The binder covers a mostly helical patch on the thioredoxin-like protein Clot from Kingdonia uniflora, where a small nonpolar area lies among aspartates, arginines and histidines.

Target sequence: MPLKIVDATLSTFDQVFEKFKSENKPKFILFLADKNPSTNLSWCPDCVDAEPVIYKKLEASSDDLELLRAYVGDRPTWRNPHHPWRVDSKFKLKGVPTLVRWENDTINGRLEDHEAHIESKIDALLNGN

The starting design, a helical minibinder of 63 residues: NIFLMYLDEAYYLYRLYRDYPEVRRRIRRYIRRMLRIRDREELRRAFRELSRFIDEFEARYLQ

Modelled complex:
């Protein structure tokens, strides 16, 4: 299935997230380090490493699912301990990449930065395990 | 080259903590280790250990 991807930044997240929550399909959020426009690569190598694996798995799914890519900002923005998504009571983000499943108006599964590139863990997240 | 990207991040952290000699010494030790690594998973693991150390330092001492 073609993967529907919507992008959000810190400034657009609230608007994008409200629309995303209203979609009646399986939903996932991928928190990523911002990309350099000239290379189209995230500044965080863990993100660069994980992205192709994540997209391959999501595209191979038979479900019509949606992915919100949430960009955390540049290195100084992300390294701020008061970063909005680090302190957010729902997300409490600790690293990038982070992949979450959004179901029933809550987070129902989560892969942290050390797991988000691992195929079997992505498969488990897709299947609700 | 993903290997170079991991090294670039470690050097960024090294420059960021120029005023913290003990932190810089730990980062330099990680960089030396990463320079000898040829396996992708081993490199990722070394970088994650470095990242965890930095996160713990920031949470304990910079908040």
């Amino acid at each position: 299935m073609p993967l529907k991807i919507v992008d959000a930044t810190l400034s657009t997240f609230d608007q994008v997230f409200e629309k995303f929550k209203s979609e009646n399909k399986p939903k996932f959020i991928l928190f990523l380090a911002d990309k350099n426009p000239s290379t189209n690569l995230s500044w965080c190598p863990d993100c660069v490493d994980a992205e192709p694996v994540i997209y391959k798995k999501l595209e191979a799914s038979s479900d019509d699912l949606e992915l919100l890519r949430a960009y955390v900002g540049d290195r100084p923005t992300w390294r701020n301990p008061h970063h909005p998504w680090r302190v957010d009571s729902k997300f409490k983000l600790k690293g990038v990449p982070t992949l979450v499943r959004w179901e029933n108006d809550t987070i129902n599964g989560r892969l942290e930065d050390h797991e988000a590139h691992i195929e079997s863990k992505i498969d488990a997240l897709l299947n609700g395990n | 080259n993903i290997f170079l990207m991991y090294l670039d991040e470690a050097y960024y952290l090294y420059r960021l903590y120029r005023d913290y000699p003990e932190v810089r010494r730990r980062i330099r030790r990680y960089i030396r280790r990463m320079l000898r690594i040829r396996d992708r998973e081993e490199l990722r693991r070394a970088f994650r250990e470095l990242s965890r150390f930095i996160d713990e330092f920031e949470a304990r001492y910079l908040q």

At the outset, the binder's first helix lies against target W43, P45, D46, V48 and R75, while its third helix meets target D49, R79, D113, H114 and H117. All structures and outcomes here are computed, not measured. Each step alters the working design, meaning the best so far, and a change is carried forward only if it improves the prediction.

Binder R48, in the third helix, rests against target H114. Which binds more strongly, the working design or a variant with R to Q at position 48?

Result: Neither; they look equivalent in the prediction, and R48 stays. Glutamine also rests against target H114, so that contact seems not to need a positive charge. Elsewhere, target R79 loses its salt bridge to binder D55 but meets binder L13 and L16.

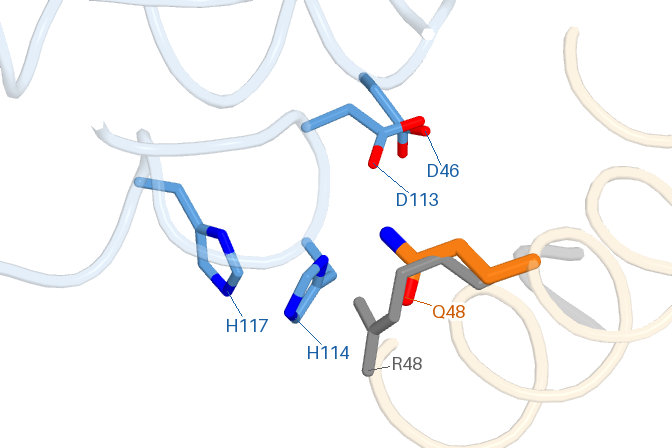
R to Q at position 48, with the old side chain in gray, the new in orange, and target D46, D113, H114 and H117 in blue. These views use one predicted model apiece and draw its polar contacts as dashes; the description keeps to bonds found in a majority of the models.

Binder E41, also in the third helix, hydrogen bonds to target H117. What happens to binding with E to L at position 41?

Result: Predicted binding stays put, and the change is set aside. Leucine finds no lasting partner, while binder L13 and L16 again reach target R79. The hydrogen bond appears dispensable, or its loss is offset.

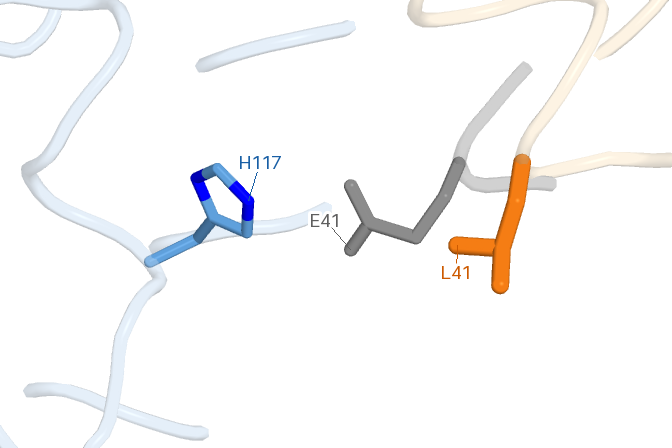
E to L at position 41, shown with target H117.

Binder S51 sits in the third helix without a steady contact to the target. Is the variant with S to D at position 51 a stronger or weaker binder than the working design?

Result: Stronger, as modelled, and D51 joins the working design. The aspartate forms a salt bridge with target R79, which probably outweighs its closeness to the like charge of target D113. Binder I54 now also meets target R79, and binder A59 and L62 reach target P81, though binder I2 leaves target P45 and V48.

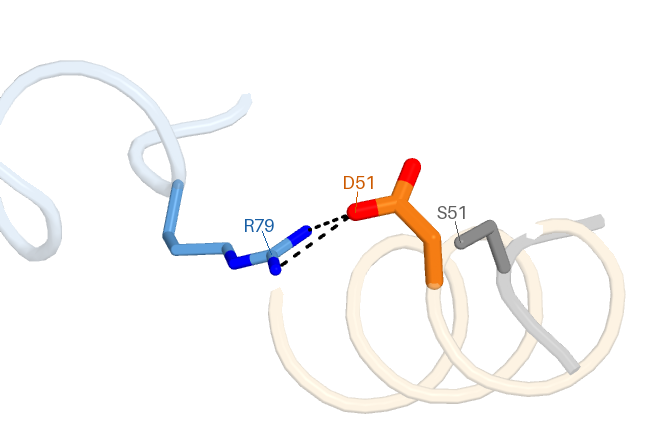
S to D at position 51, shown with target R79.

From the third helix, binder R44 makes a salt bridge with target D49 and lies against target H117. Does R to L at position 44 tend to improve or spoil binding?

Result: It is predicted to spoil it badly, so R44 stays. The variant cannot be placed on the target with confidence. A short, neutral leucine cannot pair with target D49, which suggests that the arginine is an anchor.

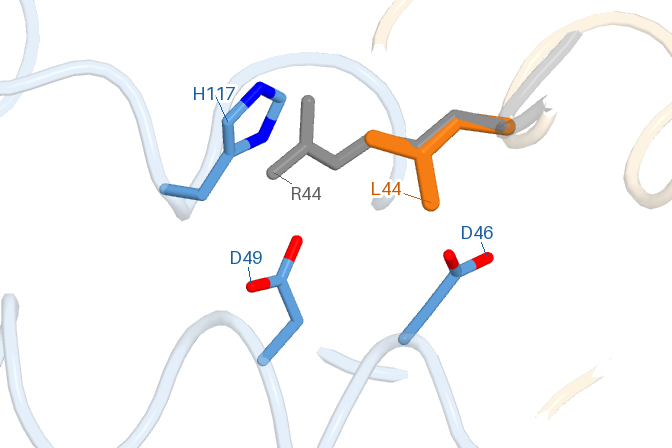
R to L at position 44, laid onto the earlier pose with target D46, D49 and H117.

Binder E58, late in the third helix, now leans on target R79. Would you expect E to V at position 58 to loosen the binder's hold?

Result: No, the computed hold tightens, and V58 is kept. Valine still touches target R79, while binder D51 gains a backbone hydrogen bond with that arginine and no longer sits close to target D113. Binder Q63 replaces L62 against target P81. A compact nonpolar side chain may let the helix settle more snugly here.

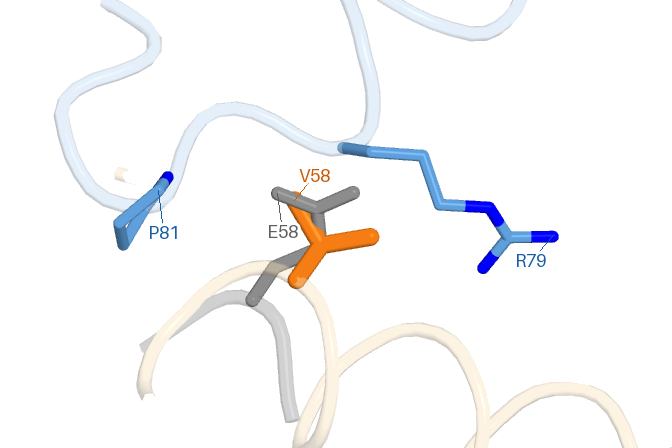
E to V at position 58, shown with target R79 and P81.

Binder D55, in the third helix, forms salt bridges with target R79 and R86. How does D to Q at position 55 rank against the working design?

Result: The working design is predicted to bind more strongly and is retained. Glutamine hydrogen bonds to the backbone of target K94 instead, the binder shifts, and its D51 loses the backbone hydrogen bond with target R79. A neutral amide is probably a poor substitute for an acid facing these arginines.

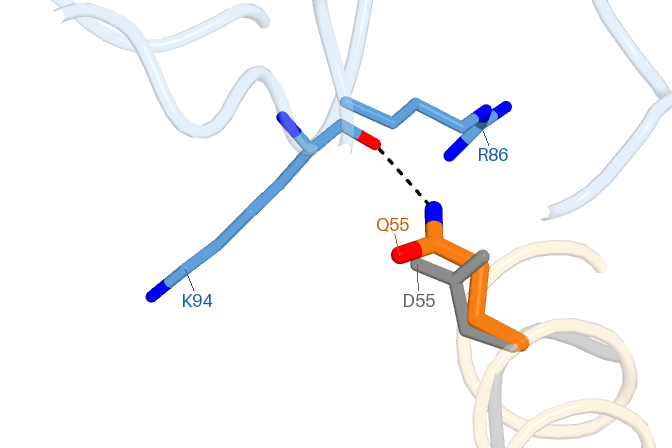
D to Q at position 55, with the old binder laid onto the new pose beside target R86 and K94.

In the first helix, binder E9 touches target P45 and pairs with target R75. In the third, binder R44 engages target D49 and H117, binder F47 meets target P45, and binder I54 meets target R79. What happens to binding when one step combines E to R at position 9, R to D at position 44, F to M at position 47 and I to V at position 54?

Result: Predicted binding falls sharply, no reliable pose emerges, and all four changes are dropped. The charge reversals would set like charges against target R75 and D49, a plausible cause, but this step cannot assign blame to any one change.

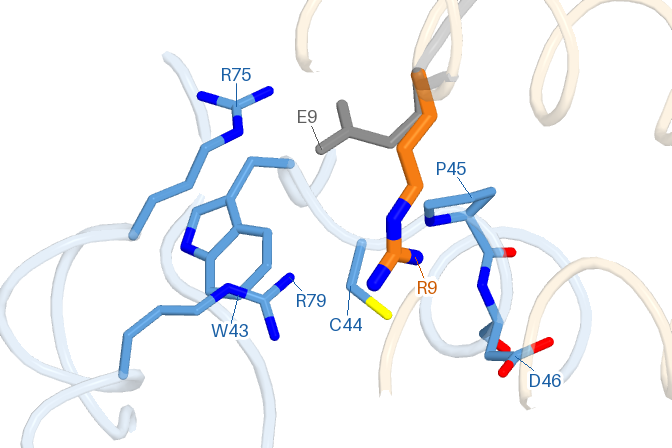
E to R at position 9, laid onto the earlier pose with target W43, C44, P45, D46, R75 and R79.

Binder D55 still bridges to target R79 and R86. Does D to P at position 55 make a stronger or weaker binder?

Result: A far weaker one, by prediction, so D55 remains. Proline only grazes target R86, and target R79 loses both its contact with binder I54 and its backbone hydrogen bond with binder D51. Like glutamine, proline removes the charge, and it probably distorts the helix too, which could explain the larger loss.

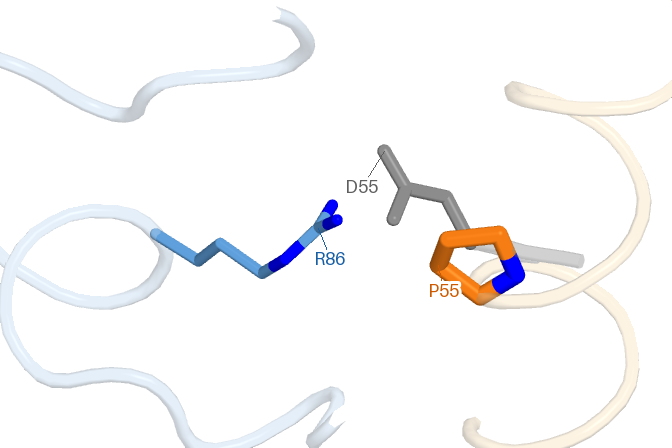
D to P at position 55, with the old binder laid onto the new pose beside target R86.

Binder R44 remains paired with target D49 and in contact with target H117. Is R to M at position 44 likely to improve or spoil binding?

Result: It spoils modelled binding severely, leaving no trustworthy pose, and is discarded. Methionine is long and flexible, yet it fails as leucine does. The likely requirement is arginine's charged, hydrogen-bonding tip.

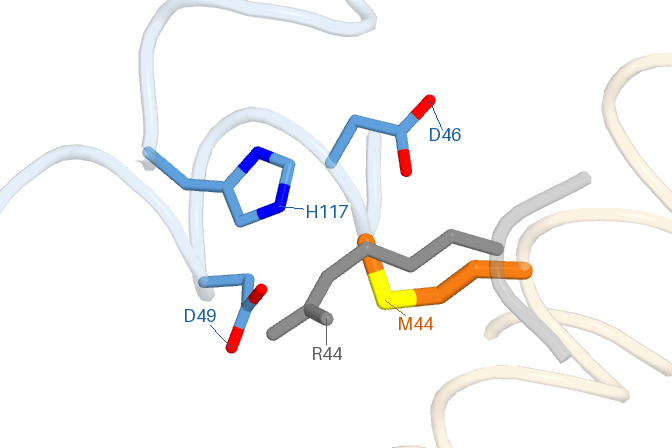
R to M at position 44, shown with target D46, D49 and H117.

Binder V58 sits against target R79. Would V to L at position 58 loosen the hold on the target?

Result: Yes, the predicted hold loosens greatly, and V58 stays. Leucine touches both target R79 and P81, but binder D51 loses its backbone hydrogen bond with target R79 and again lies near target D113. That bond is also absent with glutamate at position 58, so longer side chains may keep the helix from seating closely.

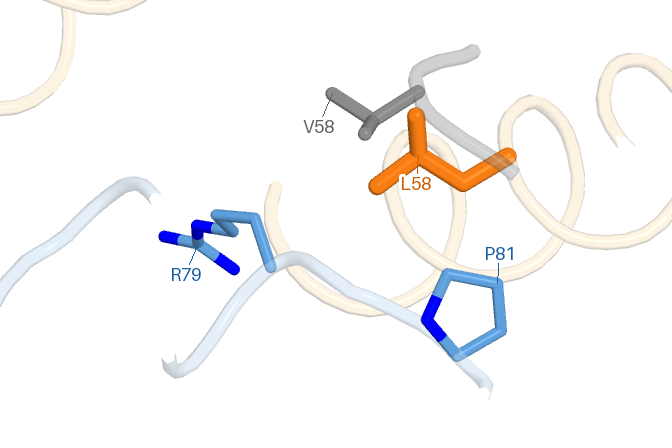
V to L at position 58, shown with target R79 and P81.

Binder E9, in the first helix, lies on target P45 and forms a salt bridge with target R75. Which binds more strongly, the working design or the variant with E to L at position 9?

Result: The working design, by a wide computed margin, so E9 is retained. The variant has no dependable placement. Leucine could in principle cover target P45 but cannot pair with target R75, which points to the charge as the important feature.

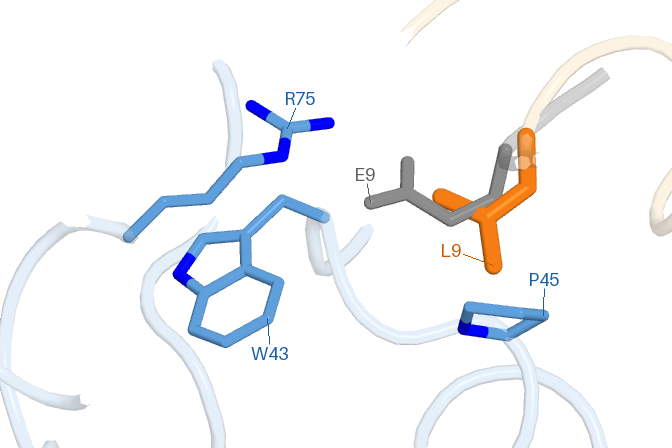
E to L at position 9, laid onto the earlier pose with target W43, P45 and R75.

A turn earlier in that helix, binder M5 touches target V48 and D49. What does M to I at position 5 do to binding?

Result: Predicted binding increases, and I5 enters the working design. Isoleucine lies against target P45 and V48, with no contacts altered elsewhere. Its branched hydrocarbon side chain probably suits this nonpolar spot better than a flexible methionine that extends toward an aspartate.

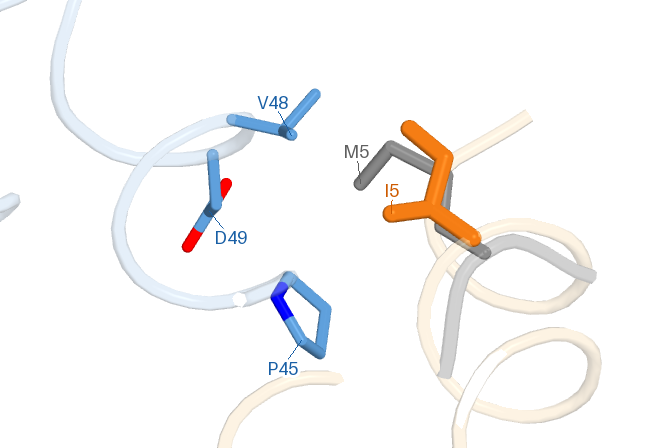
M to I at position 5, shown with target P45, V48 and D49.

Binder E22, in the second helix, has no regular partner on the target. Is the variant with E to Q at position 22 stronger or weaker?

Result: Neither; it is modelled about on par with the working design and is not kept. Glutamine makes no lasting contact either, so this charge seems to matter little to the interface.

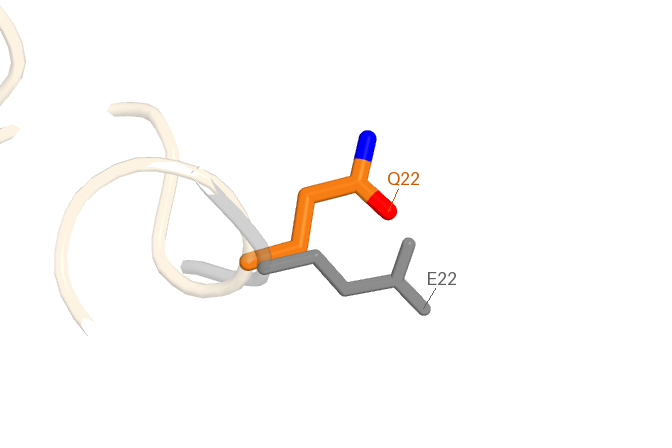
E to Q at position 22, with no target residue near enough to be drawn.

Binder A59, near the end of the third helix, touches target P81. Does A to P at position 59 tend to help or harm binding?

Result: It is predicted to harm it, and A59 stays. Proline keeps the contact with target P81, while binder D51 comes near target D113. The contacts explain little here; proline may strain the helix, since it lacks the backbone hydrogen used in helical bonding.

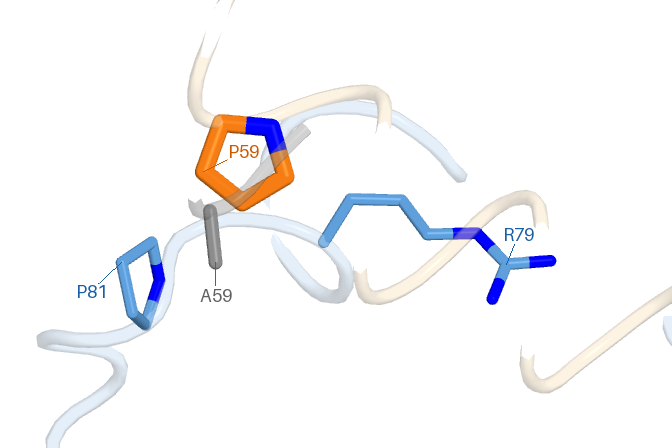
A to P at position 59, shown with target R79 and P81.

Binder E9 still meets target P45 and pairs with target R75. Would you expect E to R at position 9, on its own, to loosen the hold?

Result: Yes, the computed hold loosens drastically, no credible pose is found, and the change is dropped. Arginine presumably repels target R75. Alongside the leucine result, this argues for an acid here, and it shows that one change from the earlier combination is enough for a large predicted loss.

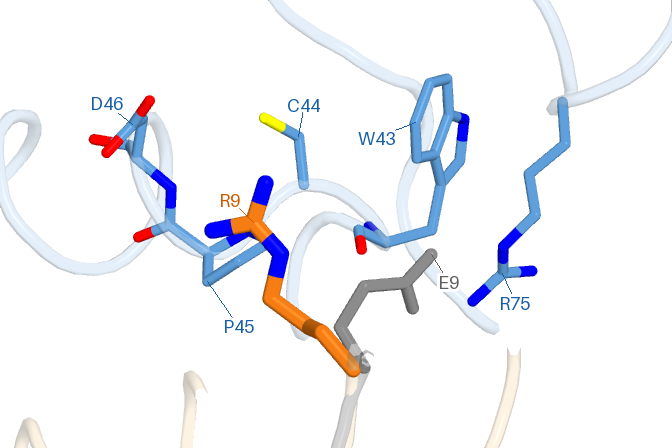
E to R at position 9 alone, laid onto the earlier pose with target W43, C44, P45, D46 and R75.

Binder I54, in the third helix, presses against target R79. How does I to Q at position 54 compare with the working design?

Result: The working design is expected to bind far more strongly and keeps I54. The variant's position on the target is uncertain. Isoleucine probably offers a nonpolar surface for the hydrocarbon stem of target R79, which polar glutamine supplies poorly.

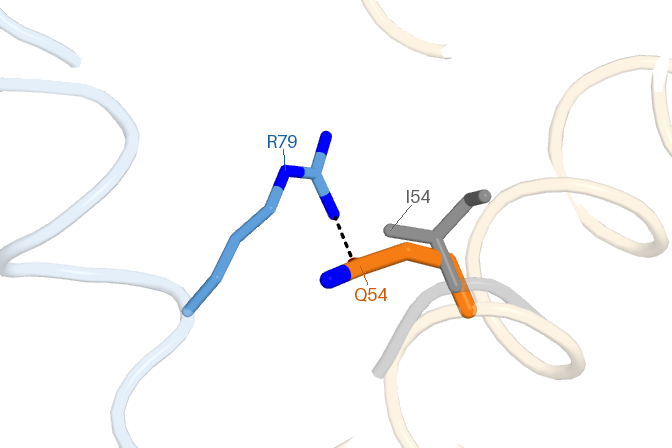
I to Q at position 54, shown with target R79.

Binder D51 holds target R79 through a salt bridge and a backbone hydrogen bond. What happens to binding with D to E at position 51?

Result: Predicted binding decreases steeply, so D51 remains. Glutamate keeps the salt bridge but loses the hydrogen bond and lies near the like charges of target D46 and D113. Binder I54 leaves target R79, and binder D55 loses its bridges to target R79 and R86. One extra carbon seems enough to upset the surrounding network.

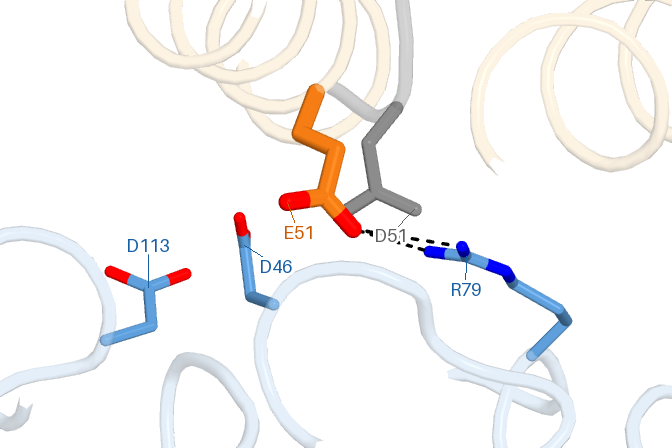
D to E at position 51, shown with target D46, R79 and D113.

Binder F47, in the third helix, rests on target P45. Binder D19 in a loop, V23 in the second helix and R60 in the third make no steady target contact. Is the binder stronger or weaker with D to N at position 19, V to A at position 23, F to W at position 47 and R to E at position 60 together?

Result: Stronger, as predicted, and all four changes are kept. Tryptophan rests on target P45, the other new residues remain without steady contacts, and binder D51 lies near target D113 again. The larger ring may cover the proline better, but no change is tested alone, so the credit belongs to the group.

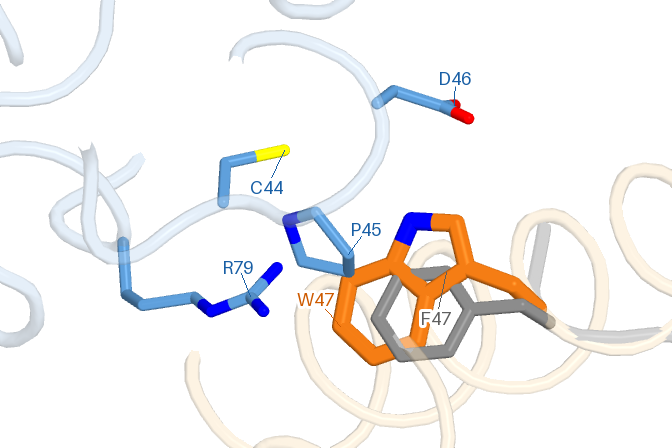
F to W at position 47, shown with target C44, P45, D46 and R79.

This working design is the best overall. It differs from the start by I5, N19, A23, W47, D51, V58 and E60, and it is predicted to bind far better, with a confidently modelled interface.

Final sequence: NIFLIYLDEAYYLYRLYRNYPEARRRIRRYIRRMLRIRDREELRRAWRELDRFIDEFVAEYLQ

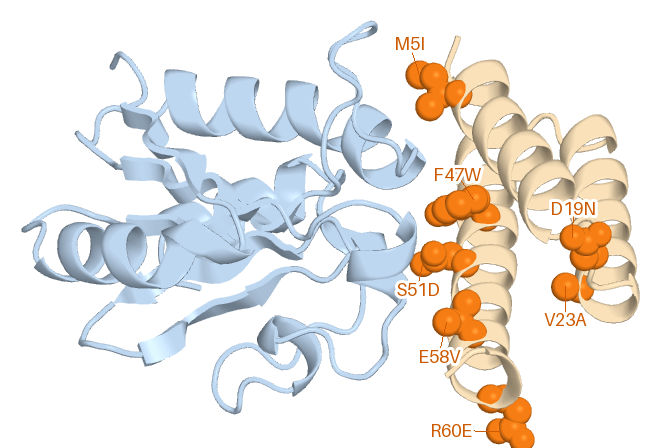
The whole final complex, with the target in pale blue, the binder in pale orange and the side chains that differ from the start as orange spheres.

Against this target, the predictions favor matched charges around a small nonpolar center. They call for an acid at binder position 9, facing target R75, and an arginine at position 44, facing target D49 and H117. Isoleucine at binder position 5 suits target P45 and V48. An aromatic ring at position 47 also covers target P45, although tryptophan's own contribution is unresolved.

Around target R79, the predictions are sensitive to size as well as charge. They favor a binder with a short aspartate at position 51, a nonpolar isoleucine at 54, an aspartate at 55 that also reaches target R86, and a compact valine at 58, followed by alanine at 59 against target P81. Binder positions 22, 41 and 48 tolerate the changes tried. The things to avoid, as modelled, are removing the charges at positions 9, 44 and 55, reversing the one at 9, lengthening the side chains at 51 and 58, making 54 polar, and putting proline into the third helix.